# A Minibinder on the Helical Face of a Grass Protein

The surface we want to cover is mostly helical, a stretch of tryptophans and other nonpolar side chains with charged residues and short loops around it. It belongs to a reverse transcriptase zinc-binding domain-containing protein from Aegilops tauschii subsp. strangulata. Facing it is a minibinder of 91 residues.

Here is the target: CLLCDQAKETIQHLLLACPFARQTWHTILDWLRMPIQAPDQEPTVMEWWLRAKEHMPLTHRKALDSIALLVPWMIWKHRNACVFDNAMPSIDSLVDRIKDEARCWAKAGAQGLRVVLPTSWDVH

And here is our starting binder: MSLRERVREILETYPDPDDRIEAALEAAAEEADERGQPDDIDLVVAFRLQLAGAGVDPELIDEALDIIEEGGPSLAAFDRAIRRIEERRRQ

The binder's helix 2 lays I21 and L25 across a target patch that includes W49, D65 and L69. Helix 3 meets target L69, W73 and W76, and helix 5 adds salt bridges.

Plausible as they may look, all the structures and binding effects here are computed, not measured. Each trial mutates the best design so far, which we call the incumbent. Try guessing each outcome as we go.

## 1. E26M

We begin on helix 2, putting methionine in place of binder E26, which forms a salt bridge with target K53. With E26M, the binder's predicted hold on the target is essentially unchanged. The methionine rests against target W49, so a nonpolar contact may be making up for the lost charge pair. The starting design remains the incumbent.

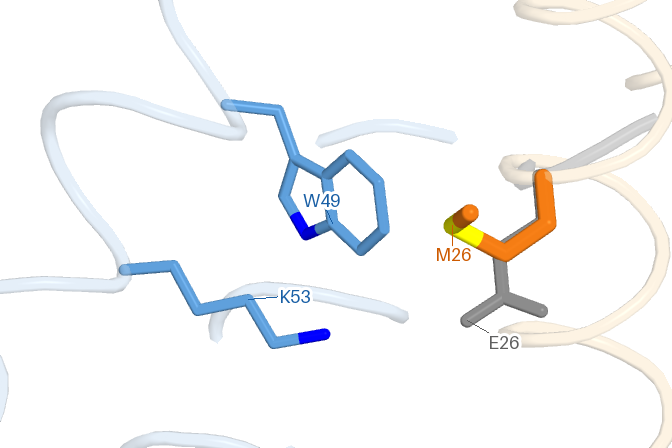
E26M beside target W49 and K53, with the old side chain in gray, the new one in orange and target residues in blue. Only one of the repeated predictions is pictured each time, with dashes for its possible hydrogen bonds; the text counts only contacts that most of the models share.

## 2. A46W

Binder A46, on helix 3, only grazes target W73, and here it becomes tryptophan. The A46W variant's modelled grip is far looser than before. It has no reliable placement on the target, so we cannot read its contacts. Perhaps an indole ring is too large for the space available. We keep alanine.

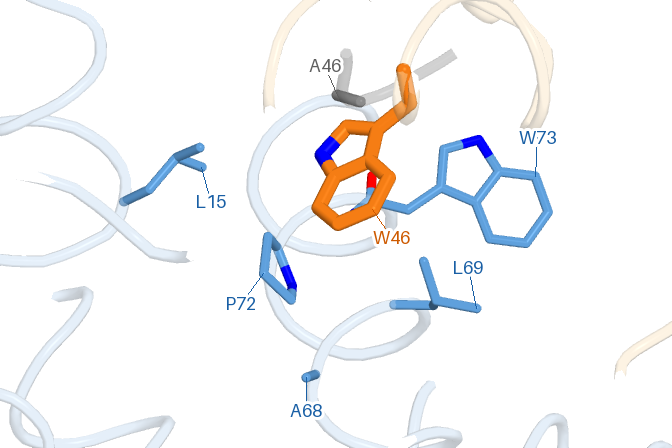
A46W with target L15, A68, L69, P72 and W73.

## 3. E22K

Binder E22, on helix 2, pairs with target K53 but also lies near the like charge of target D65. Lysine reverses its sign. E22K is a large predicted loss for binding, and the bound arrangement becomes uncertain. Repulsion from target K53 may outweigh any attraction to D65. The incumbent stands.

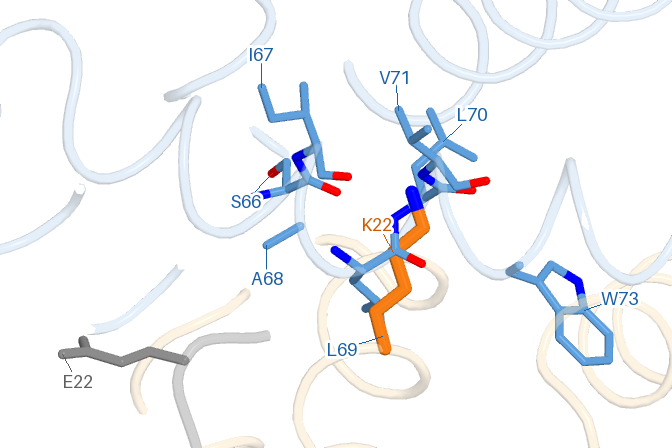
E22K, laid onto the earlier design's pose, near target S66, A68, L69 and W73.

## 4. P17L

Also on helix 2, binder P17 sits against G109 in a target loop. Suppose we make it leucine. The predicted affinity class for P17L is compromised. No dependable pose emerges, though proline's compact ring plausibly suits this close approach better than a longer, branched chain. Proline stays.

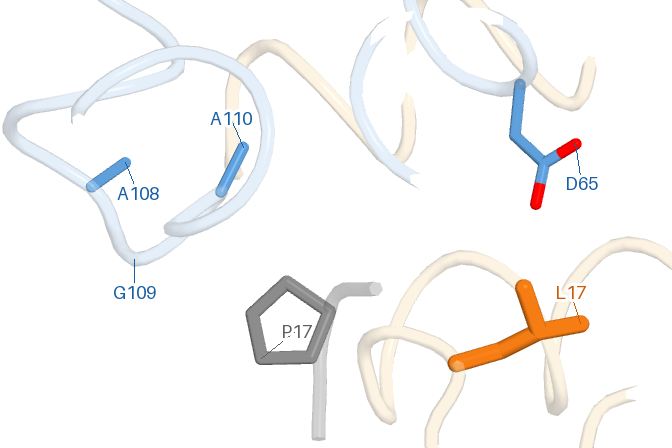
P17L, overlaid on the earlier pose, with target D65, A108, G109 and A110.

## 5. D39Y and A54L

Now two helix 3 residues change together. Binder D39, which brushes target I11, becomes tyrosine, and A54, with no lasting target contact, becomes leucine. With D39Y and A54L, the computed hold loosens. Both add bulk, but without a trustworthy pose or separate variants we cannot assign the blame. Neither is kept.

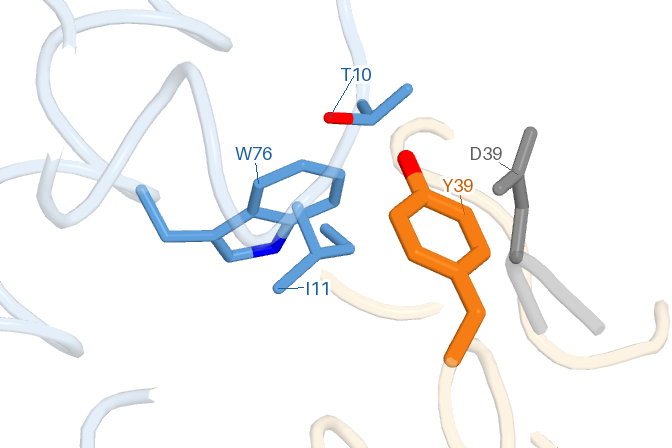
D39Y, superimposed on the earlier pose, beside target T10, I11 and W76.

## 6. L49A

Binder L49, on helix 3, leans on target L69, and alanine trims it to a methyl group. The L49A variant's predicted grip is looser than before. Its position on the target is unresolved, but the likely cost is the nonpolar contact between the two leucines. We retain L49.

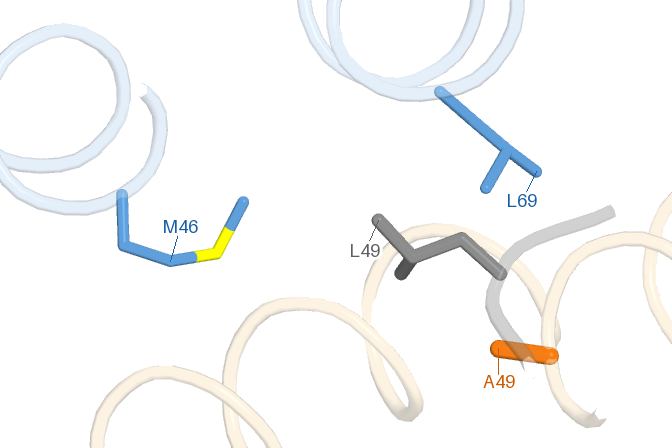
L49A, placed on the earlier pose, with target M46 and L69.

## 7. D18Y and L49I

Binder D18, on helix 2, touches target K62 and A110 and hydrogen-bonds to the backbone of Q111 and G112. It becomes tyrosine, while binder L49, against target L69, becomes isoleucine. The pair is a large loss for predicted binding, with no credible pose. Tyrosine probably cannot reproduce aspartate's short-range hydrogen bonds, although isoleucine's different branching could also contribute. Both are dropped.

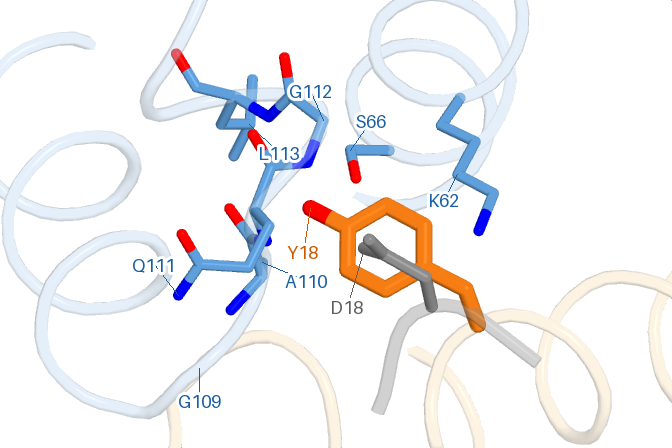
D18Y, laid onto the earlier pose, with target K62 and the stretch from G109 to L113.

## 8. G53N and R89A

On helix 3, binder G53 has no consistent partner and becomes asparagine. On helix 5, binder R89 forms a salt bridge with target E101 and becomes alanine. Expected affinity for this pair is severely compromised, and the complex is poorly defined. Removing the charge pair could be responsible, as could adding a side chain where glycine has none. The incumbent stays.

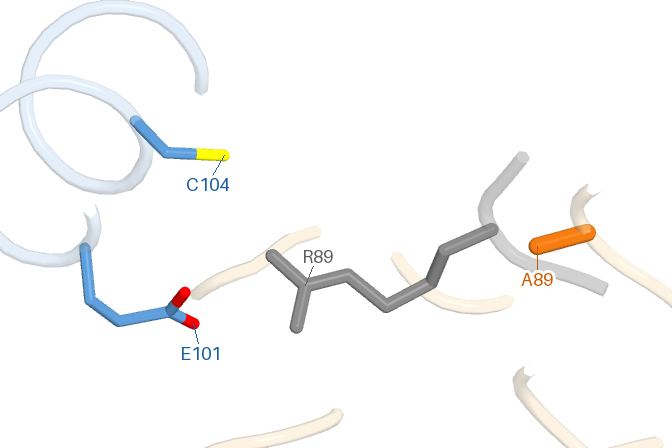
R89A, overlaid on the earlier pose, near target E101 and C104.

## 9. E22Y and L75F

Binder E22, near target K53 and D65, now becomes tyrosine. Binder L75, which meets target W76 from helix 5, becomes phenylalanine. With both mutations, the predicted hold is about the same.

The tyrosine lies against target W49, the phenylalanine reaches target I11 and W76, and binder A29 loses touch with target M46. So the salt bridge can go, at least in this combination, perhaps because the aromatic contacts compensate. We carry neither forward.

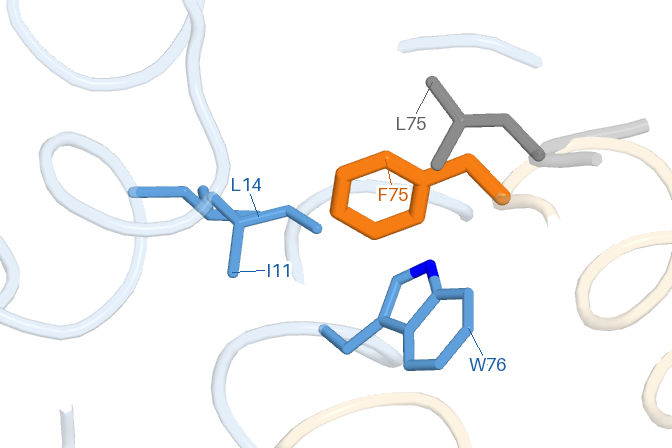
L75F with target I11, L14 and W76, the old binder laid onto the new pose.

## 10. G53R

We return to binder G53 on helix 3, with no regular target contact, and change it alone to arginine. The G53R variant's computed grip is much looser than before. There is no reliable pose, and the contacts offer no explanation. Together with trial 8, this suggests little room for a side chain here. Glycine remains.

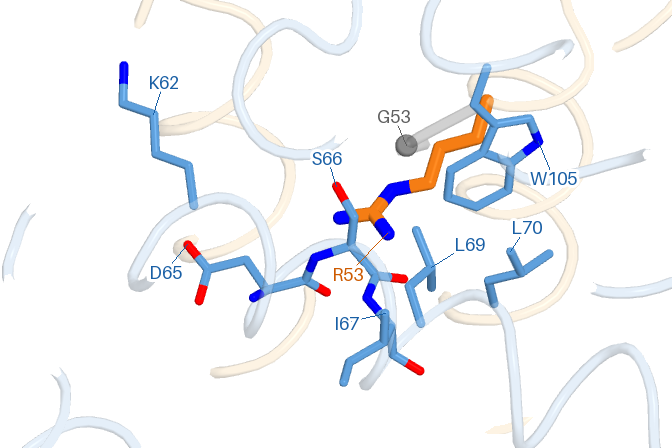
G53R, superimposed on the earlier pose, with target K62, D65, S66, L69 and W105.

## 11. E22D

Aspartate keeps the charge of binder E22, the partner of target K53, on a chain one carbon shorter. E22D is a predicted loss for binding, and the docking becomes uncertain. Reach may matter here: glutamate gets to target K53 and tyrosine to W49, whereas aspartate may fall short while still being repelled by D65. Lysine has the length but the opposite charge. We keep glutamate.

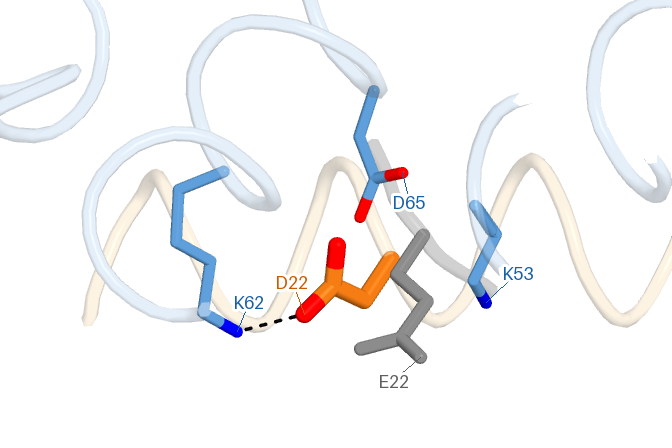
E22D among target K53, K62 and D65.

## 12. D42W

Binder D42, on helix 3, makes only glancing contact with target I11. We replace it with tryptophan. The predicted affinity class for D42W is greatly improved, and this variant becomes the incumbent.

The tryptophan nestles against target V45, M46 and W49 and hydrogen-bonds to the backbone of A68. Indole probably suits this site because it buries a broad nonpolar face while offering a hydrogen-bond donor.

The surrounding interface shifts too. Binder A32 and P38 gain target M46, and binder D39 gains Q12. On helix 5, L75 leaves target W76, I82 leaves K77, and R83 loses its salt bridge to D85.

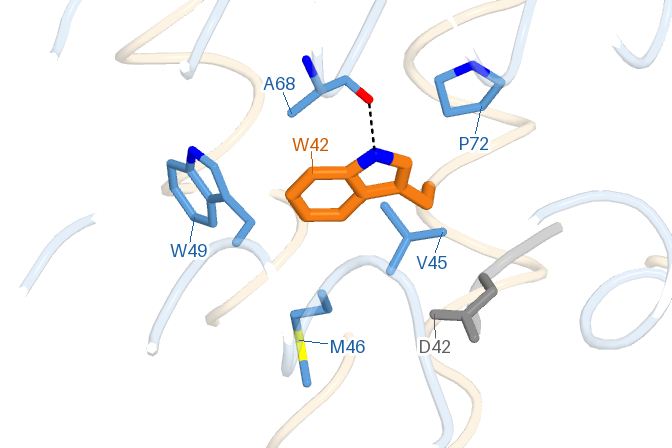
D42W with target V45, M46, W49, A68 and P72, the old binder laid onto the new pose.

## 13. D39Q

In this incumbent, binder D39 touches target Q12 and T44 and hydrogen-bonds to the backbone of V45. With D39Q, the modelled hold loosens. Glutamine keeps both neighbours but bonds to the backbone of target P43 instead. Binder A32, A46 and F47 lose contact with target M46, W73 and W76, respectively, so the longer chain may nudge the binder out of its seat. Aspartate stays.

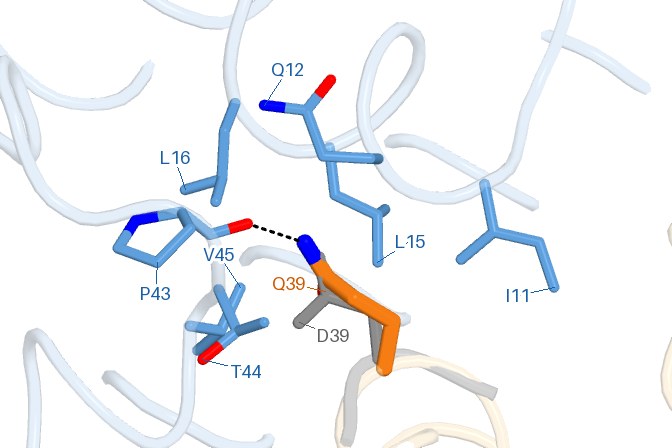
D39Q near target Q12, P43, T44 and V45.

## 14. D40Y and I82Y

Two tyrosines go in together. One replaces binder D40 on helix 3, which scarcely reaches target I11, and the other replaces I82 on helix 5, against target W76. This variant's predicted grip is far tighter than before, and both mutations join D42W in the incumbent.

Binder Y40 now rests on target I11, while Y82 keeps the W76 contact. Binder W42 adds packing against target A68, though A29 loses target M46 and D39 loses its bond to target V45. Covering I11 with a ring is an appealing explanation, but this trial alone cannot separate the tyrosines.

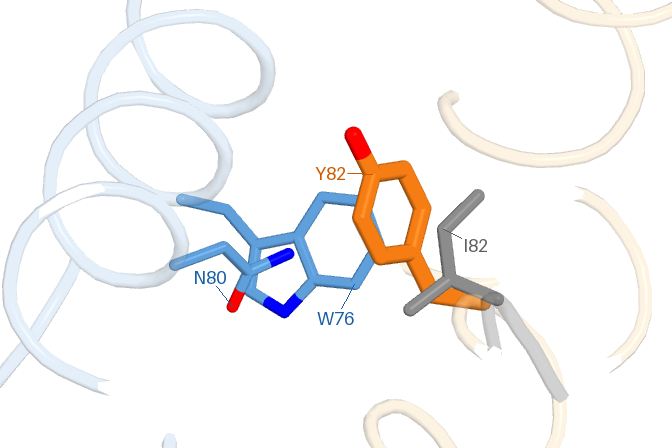
I82Y beside target W76 and N80.

## 15. Y82V

Next, binder Y82, lying against target W76, shrinks to valine. Y82V is roughly binding-neutral in the prediction. Valine still reaches W76, so a ring seems unnecessary here, which points to D40Y as the likelier source of the previous gain. The incumbent keeps Y82.

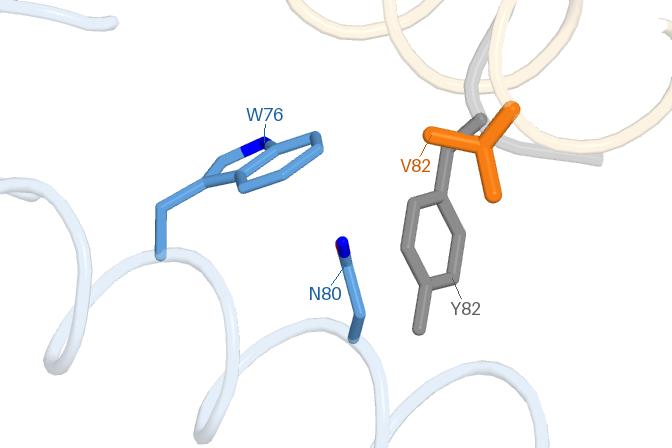
Y82V beside target W76 and N80.

## 16. A32L and R83E

Binder A32, on helix 2, touches target M46 and becomes leucine. Binder R83, on helix 5, lies along target F84 and becomes glutamate. Computed affinity for the pair is compromised.

Leucine keeps target M46, which binder I41 now meets too, but glutamate hardly reaches F84. Binder W42 also loses target P72, and binder A46 loses W73. Crowding around the methionine or losing arginine's contact with an aromatic ring could each explain this. Neither mutation is kept.

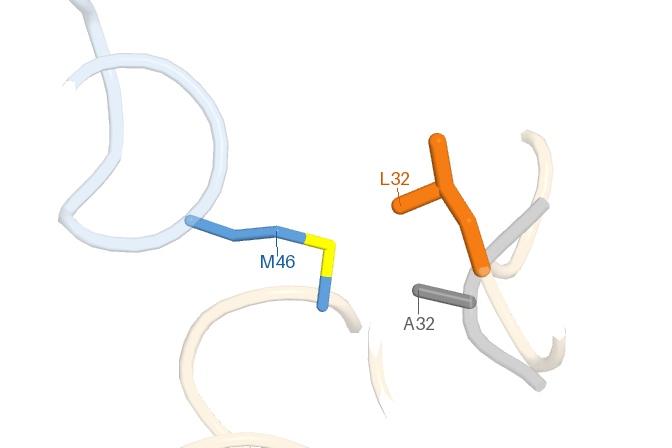
A32L next to target M46.

## 17. I21Q

Binder I21, on helix 2, sits among target D65, S66, L69 and W105. Glutamine makes it polar. With I21Q, the expected hold is about unchanged.

Glutamine keeps target S66 and L69 and adds a hydrogen bond to the serine, which may offset the lost packing. Meanwhile binder L25 gains target L69, and binder A46 loses L69 and W73. We stay with isoleucine.

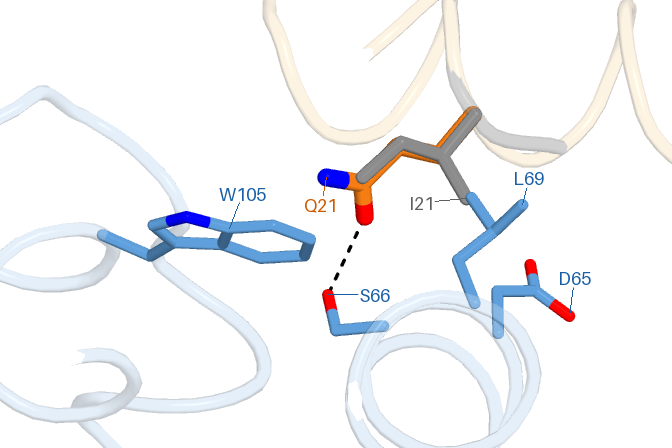
I21Q among target D65, S66, L69 and W105.

## 18. Q50F and D79L

Binder Q50, on helix 3, contacts target W73 and W105 and becomes phenylalanine. Binder D79, on helix 5, forms a salt bridge with target R79, touches F84, and becomes leucine. This variant's modelled grip is looser than before.

Phenylalanine keeps both tryptophans and adds target L69 and L70, while leucine retains only F84. The missing salt bridge may be the cost, or the ring may fit poorly despite its extra neighbours. The incumbent stands.

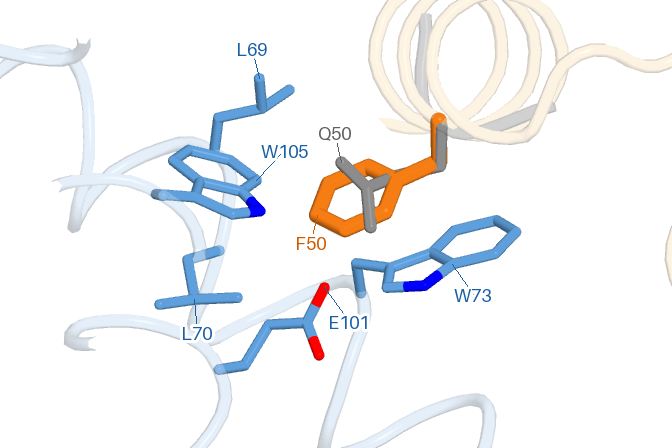
Q50F with target L69, L70, W73, E101 and W105.

## 19. P38Q and Y40M

On helix 3, binder P38 sits against target T44 and M46 and becomes glutamine, while binder Y40, on target I11, becomes methionine. Together they are a large predicted loss for binding.

Glutamine keeps only T44, and methionine just skims I11. Binder A32, D39 and W42 lose target M46, Q12 and P72, respectively, while binder A29, L75 and Y82 gain target M46, W76 and W73. This fits a role for the Y40 ring, but losing the rigid proline could matter as much. Both mutations are dropped.

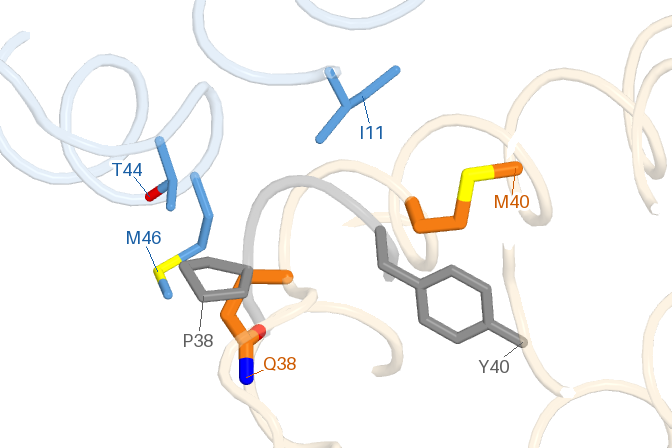
P38Q and Y40M with target I11, T44 and M46.

## What this target wants

The best design carries D40Y, D42W and I82Y. It is predicted to bind far better than the start, and its interface is modelled with confidence.

Here is its sequence: MSLRERVREILETYPDPDDRIEAALEAAAEEADERGQPDYIWLVVAFRLQLAGAGVDPELIDEALDIIEEGGPSLAAFDRAYRRIEERRRQ

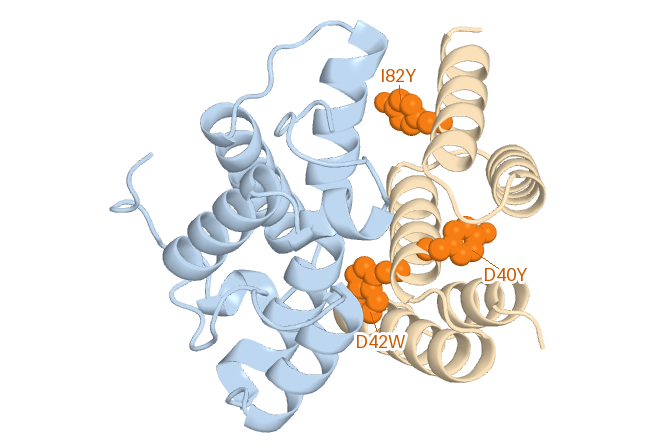
The whole final complex, with the target pale blue, the binder pale orange and the side chains that differ from the start as orange spheres.

Above all, the predictions favor tryptophan at binder position 42, against target V45, M46, W49, A68 and P72, with a hydrogen bond to the backbone. They also favor tyrosine at 40, over target I11, though that evidence comes from paired mutations.

Around these, they favor keeping the binder's proline at 17, leucine at 49 and short aspartate at 39. Paired trials suggest, less firmly, keeping binder D18 for its backbone hydrogen bonds, P38 against target M46, and binder D79 opposite target R79. There is more freedom at binder positions 21, 26 and 82, which accept glutamine, methionine and valine, respectively.

The predictions argue against lysine or aspartate at binder position 22, and against bulky replacements for binder A46 and G53. Large side chains appear to help where a nonpolar patch of this target lies within reach and has room for them, so the favored binder puts its added rings at 40 and 42 and stays small at 46 and 53.